# Designing a minibinder for an AIR carboxylase family protein

The target is an AIR carboxylase family protein from a Thermoleophilia bacterium, possibly a single domain of it.

Target sequence: MNDDPHEIQLGHARSAEGPGVSAATREQVEEIFEQFGEAHPPVAFIVASRDEWTAAENAAGELTTRGIDHHTHELSPTRSPEVLDEFLSNAGMRGIRVIIATAGEVPWLPSMVATRTDLPVIGVPMESHTVGGLDTLLATAQAPAGMPVACMGIGNVRNAAIFAARILGAAPLPPRG

Starting binder sequence: SNYTKAEADEILARAKVLMIRWADTGNKAYAKRAFRLLEELAKSPEFRYMADFILKELRKLFDAN

This is the structural model for those sequences.
Amino acid sequence: MNDDPHEIQLGHARSAEGPGVSAATREQVEEIFEQFGEAHPPVAFIVASRDEWTAAENAAGELTTRGIDHHTHELSPTRSPEVLDEFLSNAGMRGIRVIIATAGEVPWLPSMVATRTDLPVIGVPMESHTVGGLDTLLATAQAPAGMPVACMGIGNVRNAAIFAARILGAAPLPPRG
Amino acid sequence: SNYTKAEADEILARAKVLMIRWADTGNKAYAKRAFRLLEELAKSPEFRYMADFILKELRKLFDAN
């Protein structure tokens, strides 16, 4: 039992009648931090390696020029599958609207991402030393039915960024009500 | 302006406590301190989007009261 008599009088001497603000305002503060404390920019690049990170950042200028916020995430489904899964499960709630995934070190990354999210996924097959990117192209283009990937040309991360901007600029459907 | 995730979380927690104190007391100095913390966090590219969004909503709430 807490028997410190000095604590009893400090708690609520004036709390019920506080000047200028209310309990509803306190709840709104808490809601703002809860809702937006994990907010992410509307475009997320997901890459499996640092080399692909550089290509994504070079292409991101198309978004910067258009005033579209973005962030590049190095997330590997083989090295950190739980981190990637948590990211995708919460992406929409956190404000992400379009995902750009490169098919490089992990050629199936865009297809895997598409199976774990309802967000639009743009896939960029990256050039490979084996067959020049044909393997990554096919891995990207052959996404499972019902889980589409919009496949760009080999190495064309710039067009992925431009396409993401076009998705964001498309008119929303009329609200139901 | 390069904050780690842990540092950003601490700044957010501090700003939240200050905004709650403003809501509980009416003392505007608490809100202004919270805004300065979030403005500083907004200088980090990684956290700028979040910080700006929270700032926008908090300023709307502050100006309404």
């Amino acid at each position: 039992m807490n028997d410190d008599p000095h604590e009893i009088q400090l708690g609520h001497a004036r709390s019920a009648e506080g000047p200028g603000v209310s309990a509803a305002t306190r709840e709104q503060v808490e809601e703002i931090f809860e809702q937006f404390g994990e907010a992410h920019p509307p475009v997320a690049f997901i890459v499996a390696s640092r080399d692909e990170w550089t290509a994504a950042e070079n292409a991101a200028g198309e978004l910067t020029t258009r005033g579209i916020d973005h962030h590049t995430h190095e997330l590997s489904p083989t090295r950190s599958p739980e981190v990637l899964d948590e990211f995708l499960s919460n992406a929409g709630m956190r404000g992400i609207r379009v995902i750009i995934a490169t098919a490089g070190e992990v050629p199936w990354l865009p297809s895997m991402v598409a199976t774990r999210t309802d967000l639009p996924v743009i896939g960029v097959p990256m050039e490979s030393h084996t067959v020049g990117g044909l393997d990554t192209l096919l891995a990207t283009a052959q996404a499972p039915a019902g889980m589409p990937v919009a496949c760009m040309g080999i190495g064309n991360v710039r067009n992925a960024a431009i396409f993401a901007a076009r998705i964001l600029g498309a008119a929303p459907l009329p609200p139901r009500g | 302006s390069n904050y780690t995730k842990a540092e950003a979380d601490e700044i957010l927690a501090r700003a939240k406590v200050l905004m709650i104190r403003w809501a509980d007391t009416g003392n505007k100095a608490y809100a202004k301190r919270a805004f300065r913390l979030l403005e500083e966090l907004a200088k980090s590219p990684e956290f700028r989007y979040m910080a700006d969004f929270i700032l926008k909503e908090l300023r709307k709430l502050f100006d309404a009261n």

All structures here, and all verdicts on whether a mutation helps or harms binding, come from computation rather than measurement.

## The binder's first helix and its partners

What does I20→K/F53→M do to the starting design?

Predicted binding is improved, and both mutations are carried forward. In the binder's first helix, I20 simply rests against target E30. K20 forms a salt bridge with it, as does binder K16, although K20 also comes near the positive charge of target R26. In the third helix, M53 lies against target F36 just as F53 did. The new charge pairs plausibly help, but neither mutation is tested alone.

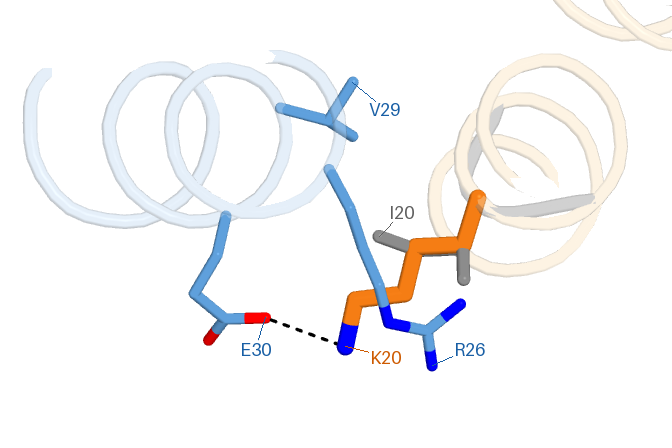
I20→K beside target R26, V29 and E30, with the old binder laid onto the new pose, the old side chain gray, the new one orange and target residues blue. The close-ups each come from a single predicted structure, whose polar contacts are dashed; some don't hold up in repeat predictions, and the text doesn't count them.

How does K5→S/D9→N, near the start of the first helix, fare?

Predicted affinity increases, making this the best design so far. Binder K5 only grazed target E38, and D9 had no lasting partner. Now the binder shifts: S5 nestles against target A39, H40 and P41 and hydrogen bonds to D69, while N9 meets target E38 and hydrogen bonds to the backbone of A39. Small, neutral polar side chains seem to let the helix approach this target loop.

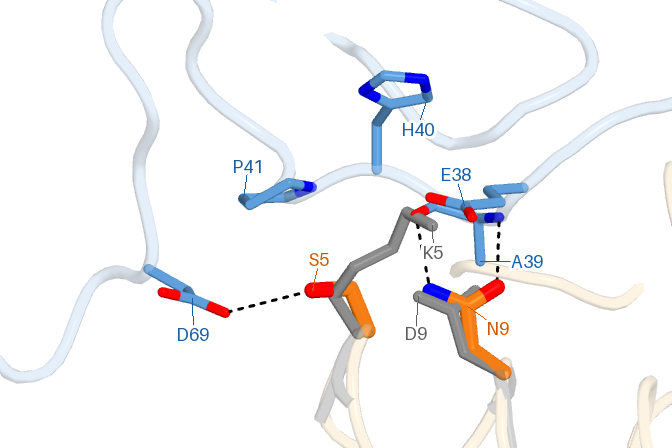
K5→S/D9→N with target E38, A39, H40, P41 and D69, the old binder overlaid on the new pose.

What follows from S5→K/E57→Q?

Predicted binding is reduced, so the pair is dropped. Lysine again makes only glancing contact with target E38, the binder moves, and N9 loses its hydrogen bond to target A39. In the third helix, Q57 touches target I32 and F36 as E57 did. That makes position 5 the likelier cause, though the mutations come together.

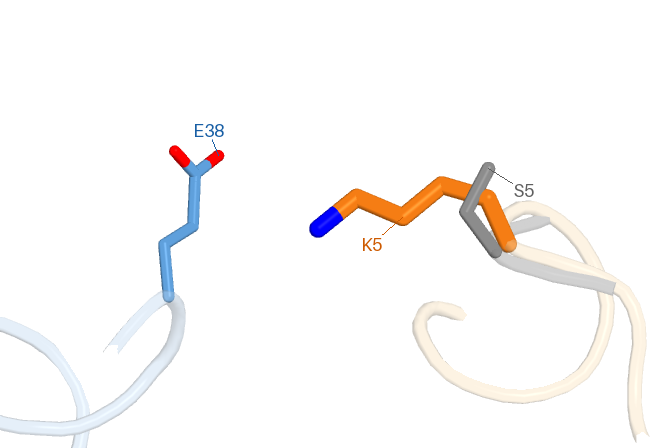
S5→K near target E38, with the old binder superimposed on the new pose.

Does lengthening an amide with N9→Q matter?

Predicted affinity decreases sharply, and N9 stays. Q9 hydrogen bonds to the backbone of target G37 and A39 but no longer fits closely against E38 and A39. Binder M50 also parts from target E38, A39 and R94, while gaining G37. The extra methylene may disturb the fit around this loop even though hydrogen bonding survives.

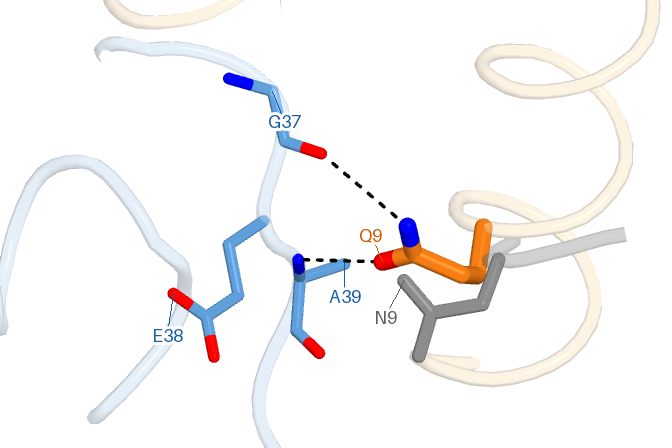
N9→Q alongside target G37, E38 and A39.

What about an aromatic ring at the same place, N9→F?

This mutation greatly reduces predicted binding and is discarded. F9 finds no stable partner, and its ring cannot replace the hydrogen bond from N9 to target A39. The binder repositions, pulling S5 off target A39, H40 and P41. Binder positions 5 and 9 appear to depend on each other.

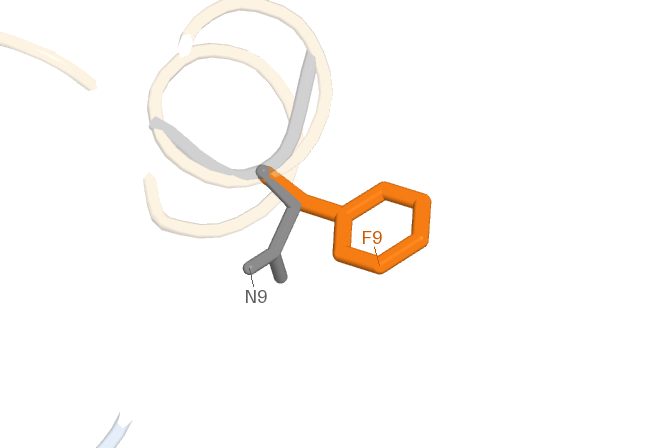
N9→F with the old binder overlaid on the new pose and no target residue near enough to draw.

## Around the binder's third helix, and across to the first

How does the design respond to E46→K, in the loop before its third helix?

Predicted affinity decreases, so E46 is retained. Its backbone hydrogen bond to target R97 is absent with K46, which only brushes target G95, and binder M50 loses touch with target M93. Lysine seems to give up an attachment without supplying a replacement.

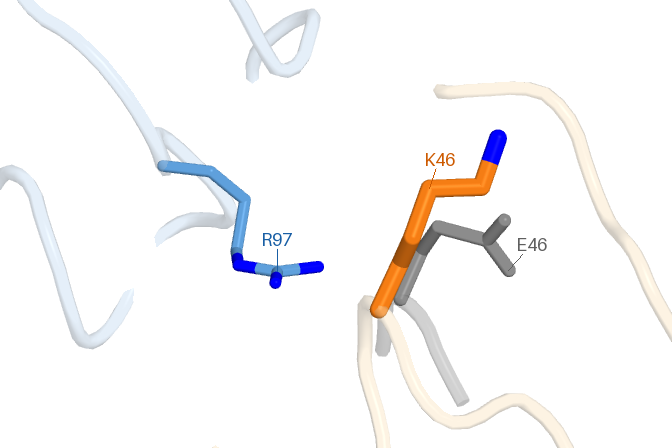
E46→K next to target R97.

What is the effect of L61→F, late in the third helix?

Predicted binding is essentially unchanged, and the best design so far keeps leucine. L61 lies against target T25, Q28 and V29, whereas F61 lies against Q28 and I32. The ring appears to exchange one patch of the target helix for a comparable one.

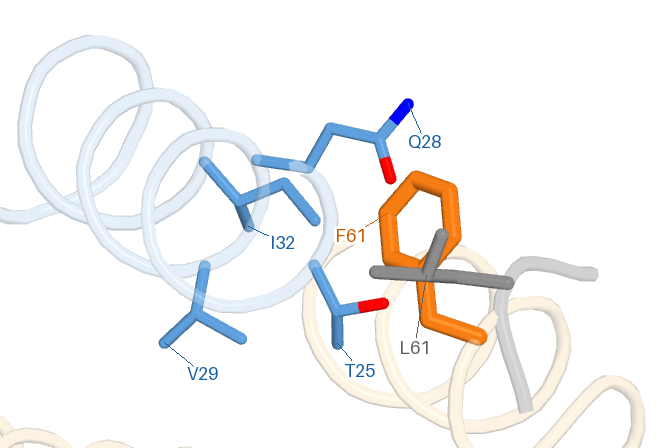
L61→F among target T25, Q28, V29 and I32.

Where does N9→R/T25→N, toward opposite ends of the first helix, lead?

It leads to a large decrease in predicted affinity, and neither mutation is kept. R9 scarcely reaches target A39, to which N9 was hydrogen bonded. Binder T25 touched target E17 and shared a backbone hydrogen bond with G18, but N25 merely skims target V21. The backbone bond between binder A23 and target V21 goes too. Both ends of the helix lose attachments, so either mutation could be responsible.

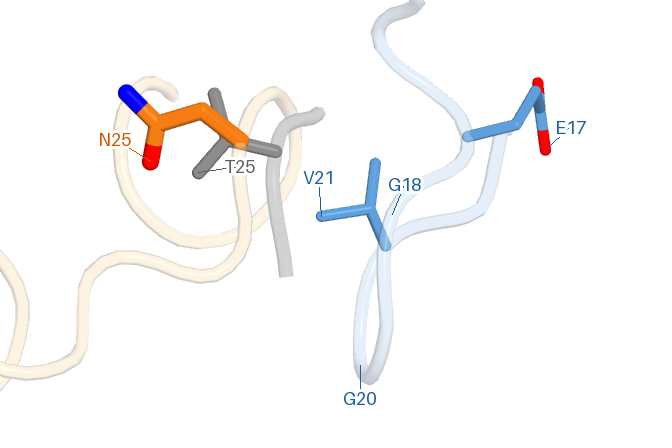
Binder T25→N with target E17, G18, G20 and V21.

What happens when M50→W/M53→F puts aromatic rings into the third helix?

Predicted binding is much reduced, and both methionines remain. Binder M50 spanned target F36, E38, A39, M93 and R94. W50 adds a hydrogen bond to the F36 backbone but gives up M93 and R94, while position 53 meets target F36 either way. A rigid indole may suit the space between these target segments less well than flexible methionine, although its effect is not isolated.

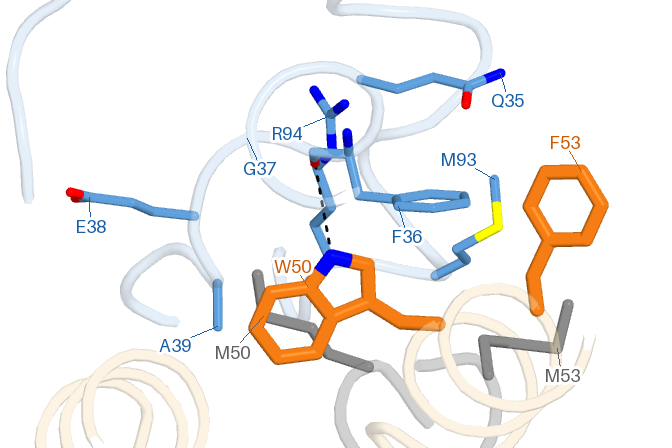
M50→W/M53→F amid target Q35, F36, G37, E38, A39, M93 and R94.

How does Y49→E, early in the third helix, compare?

Predicted affinity increases, and E49 joins the best design so far. Both tyrosine and glutamate rest on target M93. Elsewhere, binder L12 and M50 gain contact with target G37, while binder T25 and Y30 let go of target E17. With no new salt bridge, these contacts do not clearly explain the improvement.

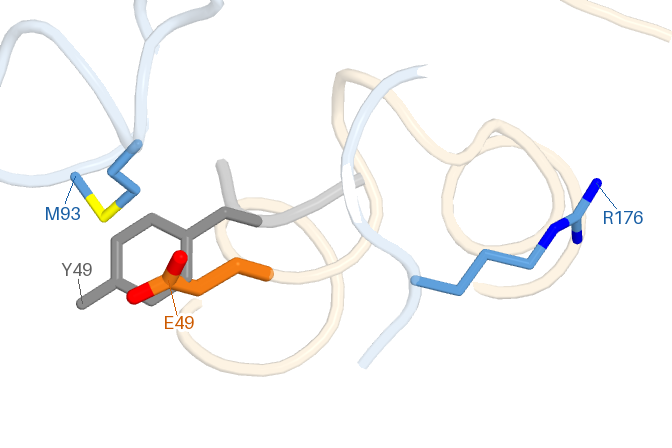
Y49→E with target M93 and R176.

## The target's helix and its flanking loops

What comes of A15→F/L18→V, in the middle of the binder's first helix?

Predicted binding falls steeply, and the pair is rejected. F15 touches target F33, as A15 did, and neither residue at binder position 18 engages the target steadily. However, the pose changes, breaking the salt bridge from binder K16 to target E30. The large ring may push the helices out of register, or valine, a poorer helix former, may alter the binder itself.

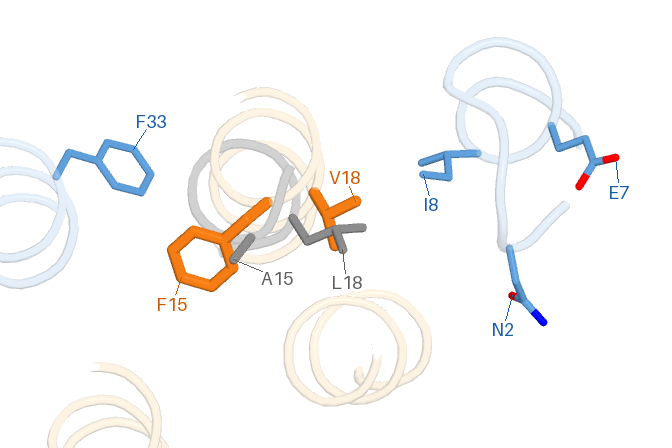
A15→F/L18→V with target N2, E7, I8 and F33.

How does K20→I/F47→Y affect the design?

Predicted affinity stays about level, so K20 and F47 are retained. In the binder's loop, Y47 preserves the contacts of F47 with target A39, R94 and G95 and adds a hydrogen bond to the H40 backbone. Binder positions 16 and 20 lose their salt bridges to target E30, but I20 also removes a like charge beside target R26. The gains and losses may cancel.

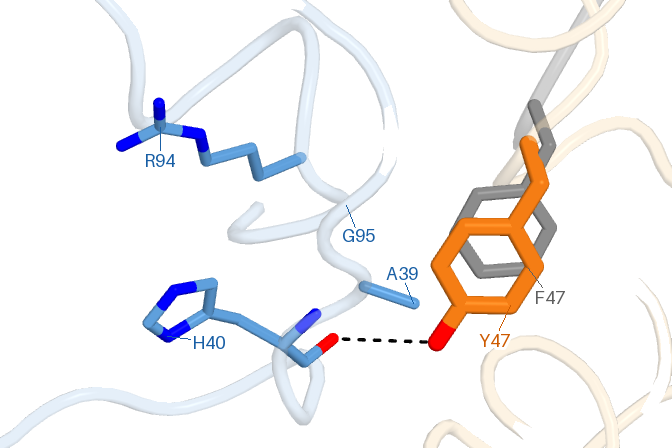
F47→Y beside target A39, H40, R94 and G95.

What does G26→Y do in the loop after the first helix?

It leaves predicted binding roughly unchanged and is not adopted. Binder G26 made only faint contact with target P19, G20 and V21. Y26 reaches target R14 and hydrogen bonds to target T25, but binder W22 and A23 lose their hold on target V21. The new contacts seem only to offset the old.

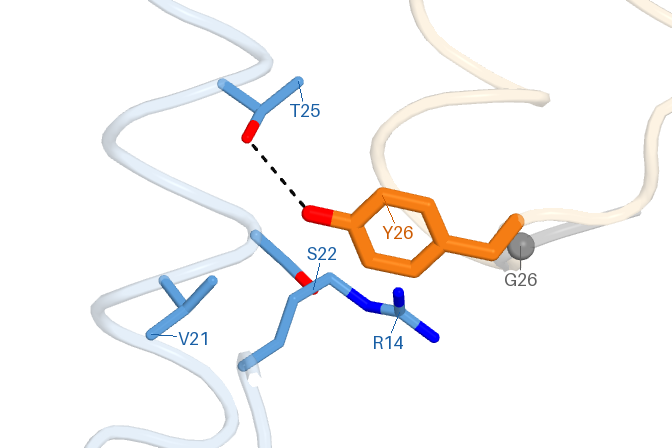
G26→Y with target R14, V21, S22 and T25, the old binder laid over the new pose.

How is S5→R received at the start of the first helix?

Predicted affinity decreases greatly, so serine stays. R5 keeps the contacts of S5 with target A39, H40 and P41 and even forms a salt bridge with D69. Meanwhile, binder F47 comes away from target R94 and G95. Making room for a long side chain here probably disturbs the neighboring interface, which also fits the earlier lysine result.

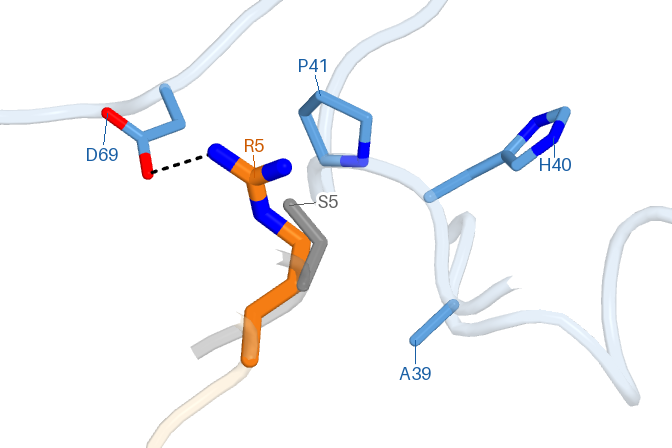
S5→R against target A39, H40, P41 and D69.

## The binder's second and third helices and the loop between

What does shortening an acid with E46→D do?

Predicted binding is about the same, and E46 is kept. In the best design so far, E46 now only grazes target M93 and G95. D46 forms a salt bridge with target R97, a chemically sensible pairing that brings no clear benefit. Surface salt bridges often contribute little, because water competes for both charges.

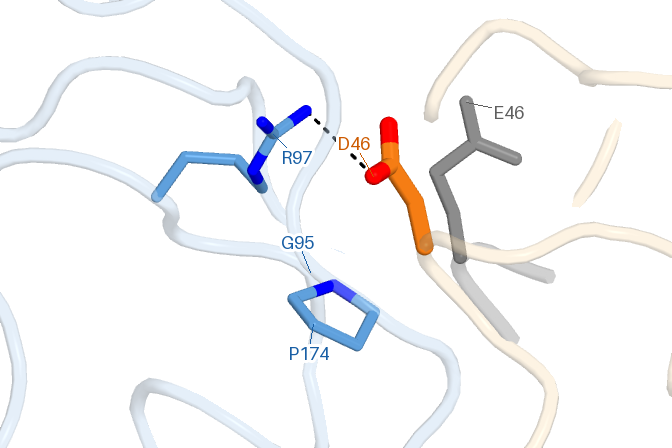
E46→D near target G95, R97 and P174.

How does M50→Q/I54→L play out in the third helix?

Predicted binding is reduced, and both mutations are set aside. Q50 still meets target M93, but replaces methionine's packing against F36 and G37 with hydrogen bonds to the backbone of F36 and E38. L54 keeps target F33 and F36 and adds I32, while binder F47 loses target R94 and G95. A polar amide may be a poor substitute for methionine here, though this round cannot separate the two effects.

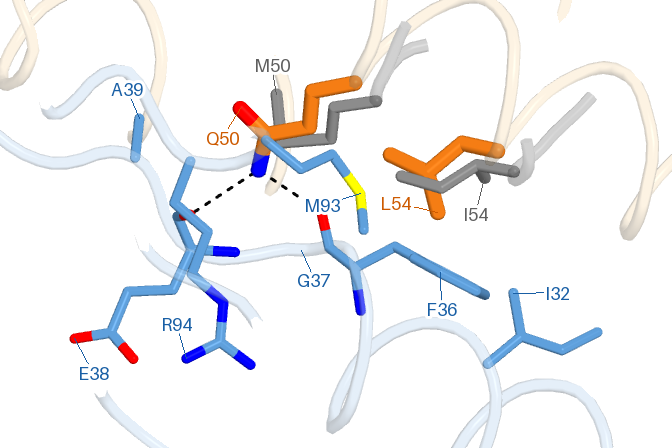
M50→Q/I54→L with target I32, F36, G37, E38, A39, M93 and R94.

Does Y30→K, in the second helix, make a difference?

Predicted affinity hardly moves, and tyrosine remains. In this round neither side chain has a persistent contact with the target, so the position probably matters little to the interface.

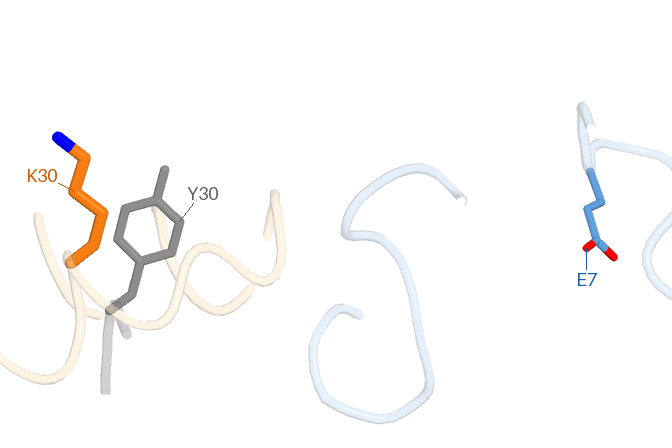
Y30→K shown with target E7.

What results from E46→R, in the loop before the third helix?

Predicted binding is improved, and the mutation is kept. Where E46 hardly engaged the target, R46 hydrogen bonds to the backbone of target H40 and G95, lies against P42 and R97, and bonds to R97 through its own backbone. Positive charge alone is an unlikely explanation, since lysine reduced predicted binding, albeit in an earlier design. Arginine's broad guanidinium group seems able to bridge the two target loops.

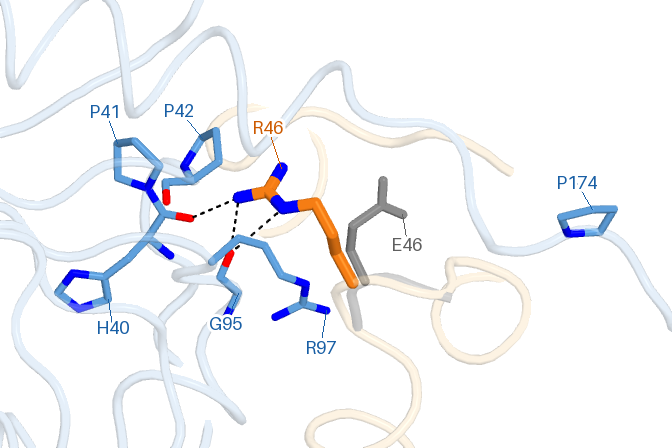
E46→R among target H40, P41, P42, G95, R97 and P174.

## The whole interface

The best design overall carries K5→S/D9→N/I20→K/E46→R/Y49→E/F53→M. Its predicted binding is greatly improved over the start, and its interface is modelled with confidence.

Final binder sequence: SNYTSAEANEILARAKVLMKRWADTGNKAYAKRAFRLLEELAKSPRFREMADMILKELRKLFDAN

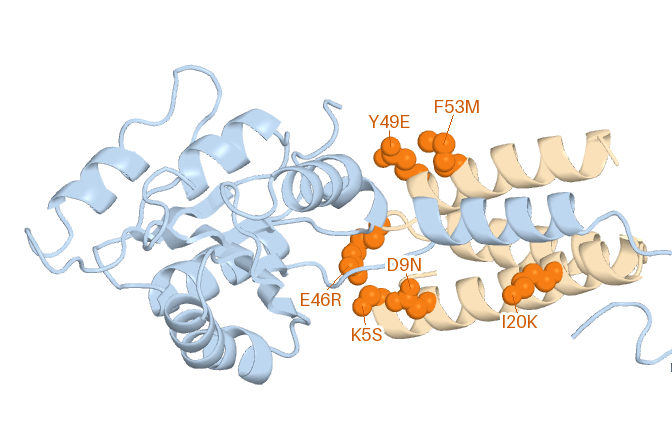
The final complex, with the target pale blue, the binder pale orange and the side chains that differ from the start shown as orange spheres.

Against the target helix bearing V29, I32, F33 and F36, the predictions favor a largely hydrophobic face, supplied by binder A15, M19, M50, M53, I54, L58 and L61. Beside it, binder K16 and K20 pair with target E30, and binder D24 with target R26. Several of these positions are never varied, so their roles rest on the modelled structure alone. Binder position 61 accepts leucine or phenylalanine, and K20 can give way to isoleucine when accompanied by F47→Y.

The target loops around A39 and G95 appear more selective. There the predictions favor a small serine at binder position 5, asparagine at 9 to bond with the target backbone, arginine at 46 to link the loops, an aromatic ring at 47, glutamate over tyrosine at 49, and flexible methionine at 50.

They disfavor long basic side chains at binder position 5 and larger replacements for N9, even glutamine. Evidence from paired mutations also argues against bulky rings at 15 and 50, or an amide at 50. On this target, a new salt bridge or hydrogen bond is not enough by itself to raise predicted affinity, so each should be weighed against what it displaces.